# Antibody substitutions around the tail of a sulfur carrier protein

A glycine at the very end of the chain is the most distinctive residue of this site, closing the double-glycine tail typical of sulfur carrier proteins. The target was the molybdopterin synthase sulfur carrier subunit from Secundilactobacillus, and the binder was an antibody Fv. All structures and binding effects described here were computed, and none was measured in a laboratory.

Target sequence: MGGMTMQLKVKLFAMLREQLGETVTLNLGDKATAEAVKPALIERFPAAKPILETARLAINQDFVSDEAMTLAPGDEVALIPPVSGG

Starting design: VH: QVQLVQSGAEVKKPGASVKVSCKASGYNFRDSFLNWVRQAPGQGLEWMGWILPDFGVTNYAQKVQGRVTMTADTSTSTAYMDLRSLRSDDTAVYYCARHYYDDSSGYYTYLDVWGQGTTVTVSS VL: DIVMTQTPLSLSVTPGQPASISCKSSQSRVGYSGNDLLYWYLQKPGQPPQLLIYEASNRFSGVPDRFSGSGSGTDFTLKISRVEAEDVGIYYCMQLDEDSYTFGQGTKVEIK

The predicted pose of the binder on its target:
Amino acid sequence: MGGMTMQLKVKLFAMLREQLGETVTLNLGDKATAEAVKPALIERFPAAKPILETARLAINQDFVSDEAMTLAPGDEVALIPPVSGG
Amino acid sequence: QVQLVQSGAEVKKPGASVKVSCKASGYNFRDSFLNWVRQAPGQGLEWMGWILPDFGVTNYAQKVQGRVTMTADTSTSTAYMDLRSLRSDDTAVYYCARHYYDDSSGYYTYLDVWGQGTTVTVSS
Amino acid sequence: DIVMTQTPLSLSVTPGQPASISCKSSQSRVGYSGNDLLYWYLQKPGQPPQLLIYEASNRFSGVPDRFSGSGSGTDFTLKISRVEAEDVGIYYCMQLDEDSYTFGQGTKVEIK
Repeated sequence: MGGMTMQLKVKLFAMLREQLGETVTLNLGDKATAEAVKPALIERFPAAKPILETARLAINQDFVSDEAMTLAPGDEVALIPPVSGG
Repeated sequence: QVQLVQSGAEVKKPGASVKVSCKASGYNFRDSFLNWVRQAPGQGLEWMGWILPDFGVTNYAQKVQGRVTMTADTSTSTAYMDLRSLRSDDTAVYYCARHYYDDSSGYYTYLDVWGQGTTVTVSS
Repeated sequence: DIVMTQTPLSLSVTPGQPASISCKSSQSRVGYSGNDLLYWYLQKPGQPPQLLIYEASNRFSGVPDRFSGSGSGTDFTLKISRVEAEDVGIYYCMQLDEDSYTFGQGTKVEIK
């Protein structure tokens, strides 16, 4: 079998929801960490890079403090633009 | 019609906790930031924090960090603000307020609809 | 931290006369619209705050045209061209700072 991947649904809010939809599904390596999420979104949606760069990643109802955190398929993931920029 | 309706007045002793509710109607509750703002007697407005109901993520003002928990029940469109270890200087009117994001032109943003307020009195 | 400073803290105005309230912010904040994230609220006695002006100069729906907001960067002004009895209350400026809100101290407006 080729390289293992994981599907991750990312909930989007405010400006990101408007531009990219309510959710976006990413295919990441099965050992991907939180730090992989934004680059993957930016690669897929380069026009949204300014908003994506300012948005904060939240996993399982908490903003991420450790970007080395390993993602699991059951994780609830959201990308939340700042209220001011949102 | 957009409405935020809050729970009734509370009287508490120092060291207790209070939980104020805010029931929303007339808009998409789960996708809008819901803020809590308080006002001590004779004082100005002080922002306490917000919750994004659908995801449950919160952001708290530093002054109340560690003593406040904000939650939301999307099935009842109700937000809650729980303030613990009450002190006399927590005596205030507590408001909930909706953050609205206008995407129709220019991406304007504003805090437009407020609840009627909940008076919390902390006295020994 | 953003500091919002309102002047004056109190105004006593003869009915029909203009009023002007200044709000100064320690930092500039601009939203995705390109507009300053500065807001004006009126709190009438016994009521919650109500939005008057959003993003520095835009009148909120239903607000009379005697209210106008102006300014940019760190210096903002709310003007009432002709003060009426229903305009009494405390006026607050507010600024968004990424994910948080900061209010000015308030300006109490009374009829003389």

Numbering is sequential along each chain. Binder residues are marked VH or VL, and unmarked residues belong to the target. Each candidate was compared with the parent sequence, meaning the best design up to that point.

## VH D54E / VL E98Y

VH Asp54 in CDR-H2 formed a salt bridge with target Lys11 and lay against Phe13. VL Glu98 in CDR-L3 made backbone hydrogen bonds with Val83 and Ser84 in the tail. The calculation strongly disfavored the pair.

VH Glu54 still touched Phe13 but traded Lys11 for Arg17. VL Tyr98 kept the backbone bonds, hydrogen-bonded to the Thr54 backbone and met Arg56 and Pro82, while VL Tyr32 lost Ile51. The longer acid may have fitted poorly beside Lys11, although neither substitution was tested alone.

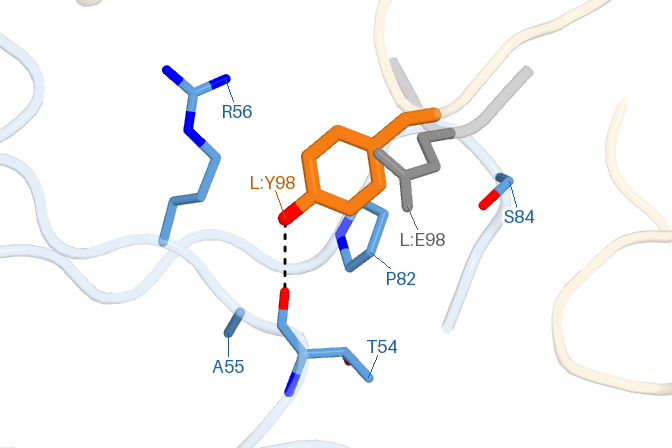
VL E98Y near target Thr54, Arg56, Pro82 and Ser84, with the old side chain in gray, the new one in orange and target residues in blue. Only one of the repeated predictions is pictured each time, with dashes for its possible hydrogen bonds; the description keeps to bonds found in a majority of the models.

## VH F33W/L52A

VH Phe33 in CDR-H1 contacted target Ile80 and Val83, and VH Leu52 in CDR-H2 covered Phe13 and Ile80. This candidate was heavily disfavored by the calculation.

No reliable binding pose emerged. Enlarging one side chain while trimming the other may have spoiled the fit to this hydrophobic patch.

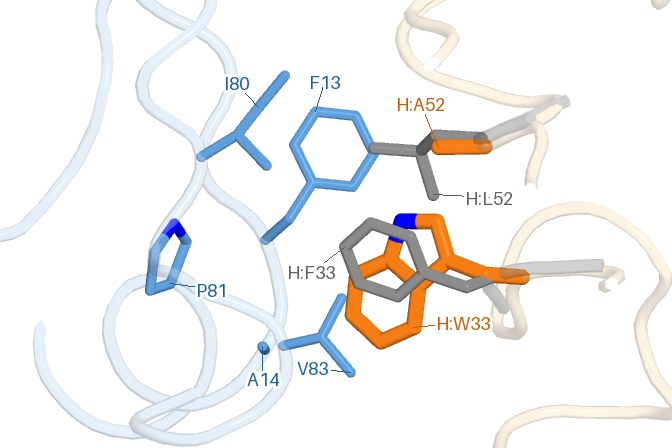
VH F33W/L52A laid onto the parent's pose, near target Phe13, Ile80 and Val83.

## VH L52R

Here only VH Leu52, the partner of Phe13 and Ile80, was replaced. Arginine was disfavored by a wide margin.

Again the model could not place the binder with confidence. A charged group is costly to bury, and both candidates that changed this position suggested a need for a medium-sized nonpolar side chain.

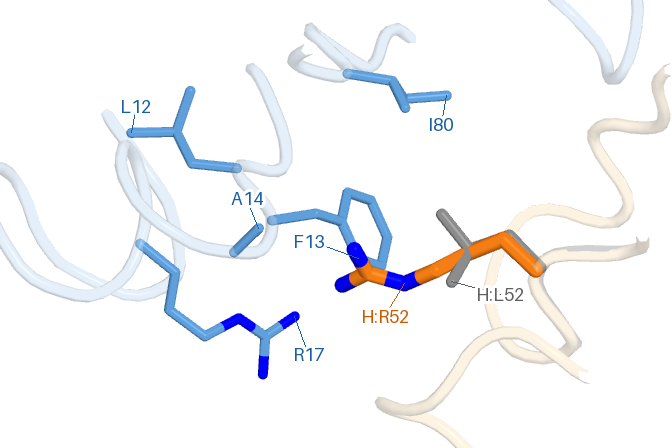
VH L52R laid onto the parent's pose, near target Phe13, Arg17 and Ile80.

## VL L37N/E98Y

VL Leu37 in CDR-L1 rested against Ser84, and VL Glu98 held the backbone of Val83 and Ser84. The calculation neither favored nor disfavored this candidate, so the starting design remained the parent sequence.

VL Asn37 only grazed Ser84, and VL Tyr98 again reached Thr54, Arg56 and Pro82 with its backbone bonds intact. VH Leu52 lost Ile80, and VL Tyr32 lost Met15 and Ile51. Gains and losses may have cancelled. Since tyrosine was tolerated here, VH D54E became the likelier cause of the first candidate's decline.

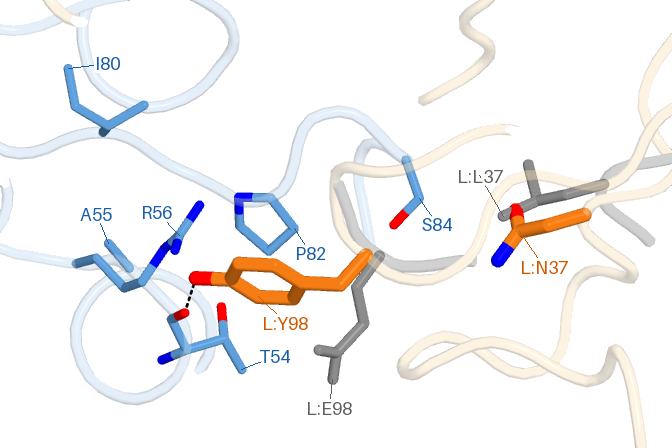
VL L37N/E98Y near target Thr54, Arg56, Pro82 and Ser84.

## VL D99T

VL Asp99 in CDR-L3 made a salt bridge with Arg56 and a hydrogen bond to the Val83 backbone. Threonine was strongly disfavored by the calculation.

The predicted pose became uncertain. Loss of the negative charge or the effect of a branched side chain on the loop could each have been responsible.

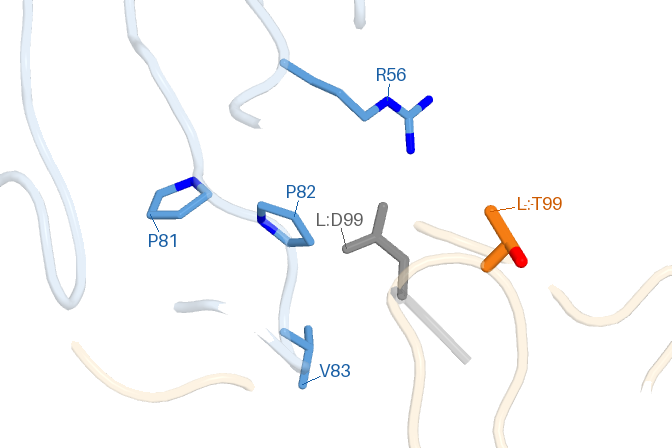
VL D99T laid onto the parent's pose, near target Arg56, Pro82 and Val83.

## VH Y101Q / VL L96F

VH Tyr101 in CDR-H3 lay over Ala14 and Met15, while VL Leu96 in CDR-L3 touched Val83 and Ser84. Together, the substitutions were sharply disfavored.

There was no dependable pose from which to read contacts. Glutamine may have covered the nonpolar surface poorly, or phenylalanine may have crowded the tail.

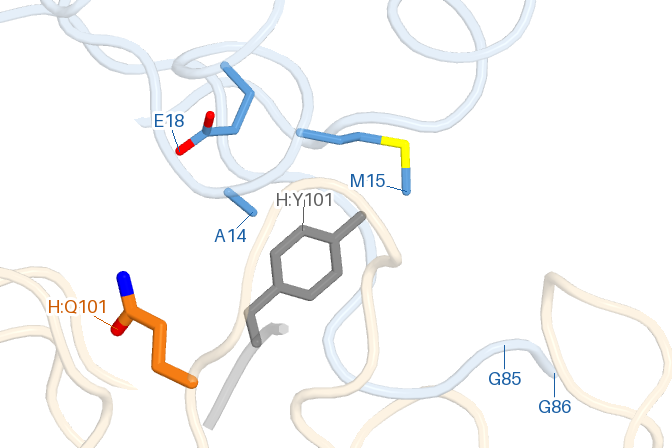
VH Y101Q near target Ala14, Met15 and Glu18.

## VH Y107W

VH Tyr107 in CDR-H3 contacted Met15 and Glu18. The calculation favored tryptophan, and this candidate became the parent sequence.

VH Trp107 spanned Met15, Ile51, Gly85 and Gly86. VH Gly106 gained a backbone hydrogen bond with Met15, VH Tyr101 exchanged its Met15 contact for a hydrogen bond to Glu18, and VH Asp103 no longer sat near the like charge of Glu18. Farther away, VH Val57 gained Asp62 and VH Phe33 lost Ile80. The broad indole probably suited a surface where nonpolar side chains meet the exposed backbone of the glycines.

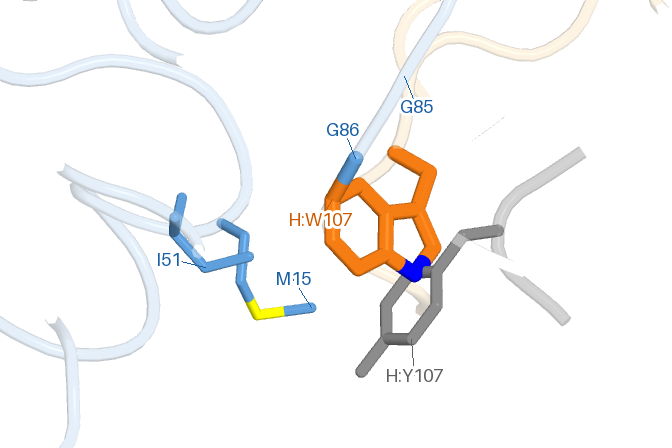
VH Y107W, with the old binder laid onto the new pose, near target Met15, Ile51, Gly85 and Gly86.

## VH Y108S

The neighboring VH Tyr108 touched both Ala14 and Val83. Serine was disfavored by the calculation.

VH Ser108 had no lasting target contact, and the recently gained interactions with Glu18, Asp62 and the Met15 backbone disappeared. VH His99 and VH Tyr101 formed hydrogen bonds to the tail backbone and VH Phe33 regained Ile80, but these apparently did not compensate. The ring probably helped to brace CDR-H3 against the target.

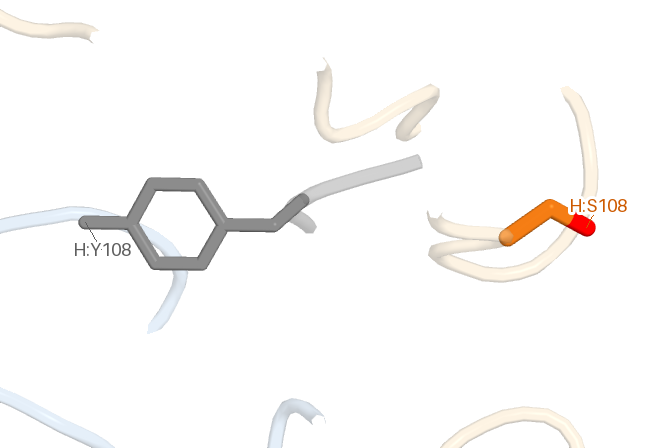
VH Y108S, with the old binder laid onto the new pose and no target residue near enough to draw.

## VL L96K/Y101L

In CDR-L3, VL Leu96 contacted Val83 and Ser84, while VL Tyr101 only brushed Val83. The calculation disfavored this combination.

VL Lys96 kept both contacts and added a hydrogen bond to the Val83 backbone, whereas VL Leu101 made no consistent contact. VH His99 lost Val83 and VH Trp107 gained Pro81. Burying a charge or removing the ring may have outweighed the added bond.

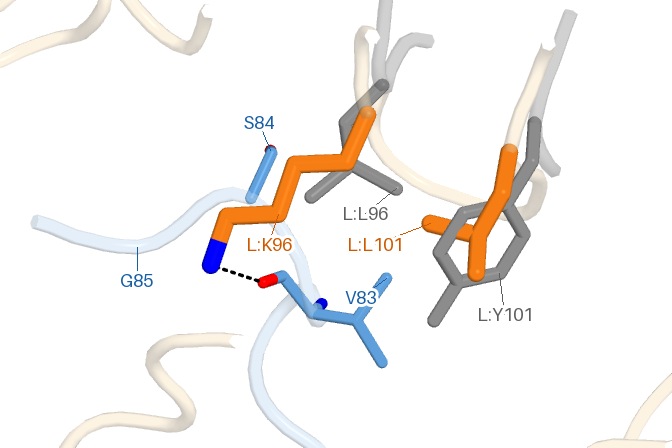
VL L96K/Y101L beside target Val83, Ser84 and Gly85.

## VH G56K / VL L96R

VH Gly56 in CDR-H2 made marginal contact with Gln61, and VL Leu96 lay against Val83 and Ser84. This pair was greatly disfavored.

VH Lys56 leaned on Gln61. VL Arg96 hydrogen-bonded to the Val83 backbone and touched Ser84, but gave up the nonpolar contact with Val83. A charge beside the tail and the loss of a flexible loop glycine were both plausible costs.

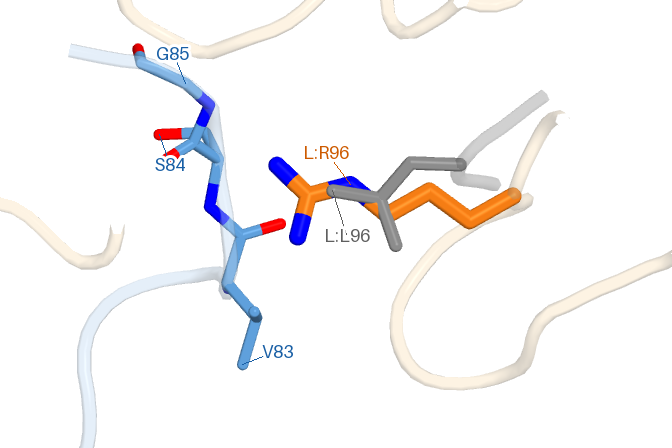
VL L96R beside target Val83, Ser84 and Gly85.

## VH F55Y / VL D99E

VH Phe55 in CDR-H2 sat among Phe13, Ala58, Gln61, Glu76, Val77 and Ala78, with a backbone hydrogen bond to Gln61. VL Asp99 bonded to Arg56 and the Val83 backbone. The pair was favored by the calculation and joined VH Y107W in the parent sequence.

VH Tyr55 kept those neighbors except Val77 and hydrogen-bonded to the backbone of Ala58, Asn60, Gln61 and Glu76. VL Glu99 had no stable contact, so the Arg56 salt bridge was dispensable in this setting. VL Tyr32 gained a backbone bond with Ser84, and VL Glu98 added contacts with Pro82 and Val83, while VL Leu96 lost Val83 and VH Val57 lost Asp62. The hydroxyl plausibly satisfied polar groups at the pocket's rim, but the gain could not be assigned to either substitution alone.

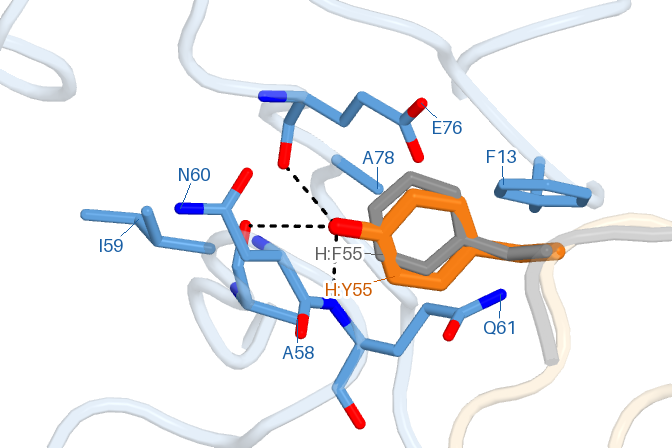
VH F55Y among target Phe13, Ala58, Asn60, Gln61, Glu76 and Ala78.

## VH W107Y

This substitution restored tyrosine where VH Trp107 covered Met15, Ile51, Gly85 and Gly86. The calculation strongly disfavored the reversal.

VH Tyr107 merely skimmed Gln19, Ser84 and Gly85. The hydrogen bonds from CDR-H3 to Glu18 and Met15 vanished, and VH Tyr108 lost Ala14, although VH Tyr101 gained Met15 and Gly85 and VH Phe33 regained Ile80. Tryptophan was thus preferred in both backgrounds, probably because it seated the whole loop.

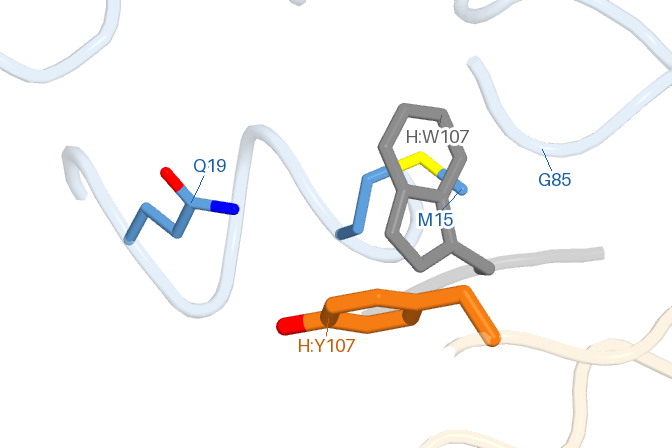
VH W107Y, with the old binder laid onto the new pose, near target Met15, Gln19 and Gly85.

## VH V57P

VH Val57 in CDR-H2 touched Gln61, Phe63 and Ile80. Proline was disfavored here.

VH Pro57 retained only Phe63, and VH Trp107 lost Ile51. The ring, tied back to its own backbone, probably covered less of the target and constrained the loop.

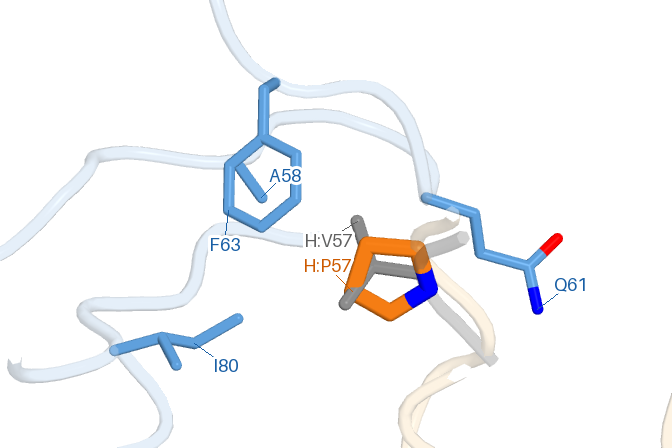
VH V57P near target Gln61, Phe63 and Ile80.

## VL L96H

In this parent sequence, VL Leu96 rested only on Ser84. Histidine was heavily disfavored by the calculation.

VL His96 made just glancing contact with Val83 and Ser84, too small a change to explain the size of the drop. Every replacement tried here was aromatic or charged, which suggested a preference for a compact aliphatic group, though only histidine was tested alone.

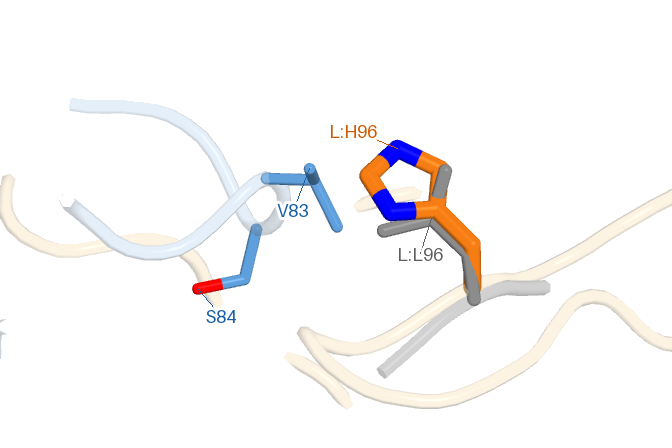
VL L96H beside target Val83 and Ser84.

## VH Y55L

VH Tyr55 filled the pocket around Phe13 and Ala78 and bonded to the backbone of Ala58, Asn60, Gln61 and Glu76. The calculation disfavored leucine by a large margin.

VH Leu55 touched only Phe13, Ala78 and Ile80, with none of those hydrogen bonds. VH Trp50 lost Val83, VH Val57 lost Ile80 and VL Glu98 lost its backbone bond to Arg56, while VL Leu96 regained Val83. Leucine was probably too short and too nonpolar to engage the whole pocket.

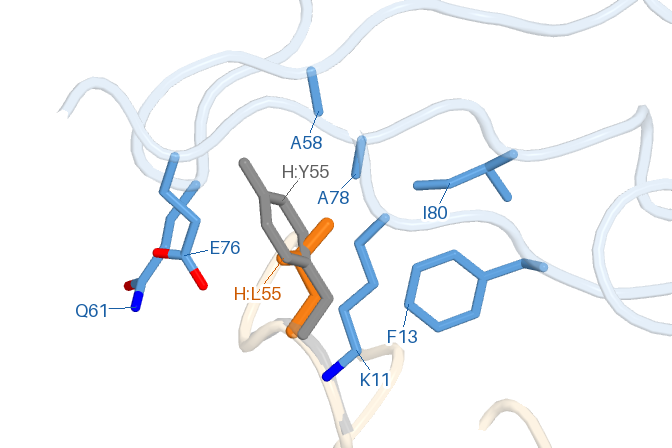
VH Y55L near target Phe13, Ala58, Gln61, Glu76, Ala78 and Ile80.

## The resulting design and what the target wants

The best design carried VH F55Y/Y107W and VL D99E. The calculation favored it strongly over the start, and its interface was predicted with confidence.

Final design: VH: QVQLVQSGAEVKKPGASVKVSCKASGYNFRDSFLNWVRQAPGQGLEWMGWILPDYGVTNYAQKVQGRVTMTADTSTSTAYMDLRSLRSDDTAVYYCARHYYDDSSGWYTYLDVWGQGTTVTVSS VL: DIVMTQTPLSLSVTPGQPASISCKSSQSRVGYSGNDLLYWYLQKPGQPPQLLIYEASNRFSGVPDRFSGSGSGTDFTLKISRVEAEDVGIYYCMQLDEESYTFGQGTKVEIK

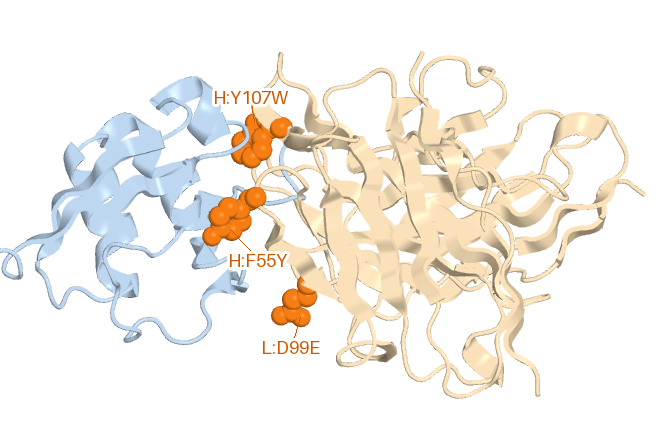
The final complex, with the target in pale blue, the binder in pale orange and the side chains that differ from the start as orange spheres.

The predictions favored large aromatic side chains at separate parts of the site: tyrosine at VH 55, for the Phe13 and Ala78 pocket and its polar rim, and tryptophan at VH 107, across Met15, Ile51 and the terminal glycines. Between them, the models preferred leucine at VH 52 and valine at VH 57 on the patch around Ile80, with tyrosine at VH 108 against Ala14 and Val83.

The tail was held by backbone hydrogen bonds from VL Tyr32 and VL Glu98, with leucine preferred at VL 96. VH Asp31 and VH Asp54 supplied charge partners for Arg17 and Lys11, and both favored candidates had an acid at VL 99, even without a salt bridge.

The calculations argued against smaller side chains at VH 55, 107 and 108, arginine at VH 52, proline at VH 57, threonine at VL 99, and charged or aromatic groups at VL 96. Added hydrogen bonds were favored only in candidates that also kept the aromatic and nonpolar coverage largely in place.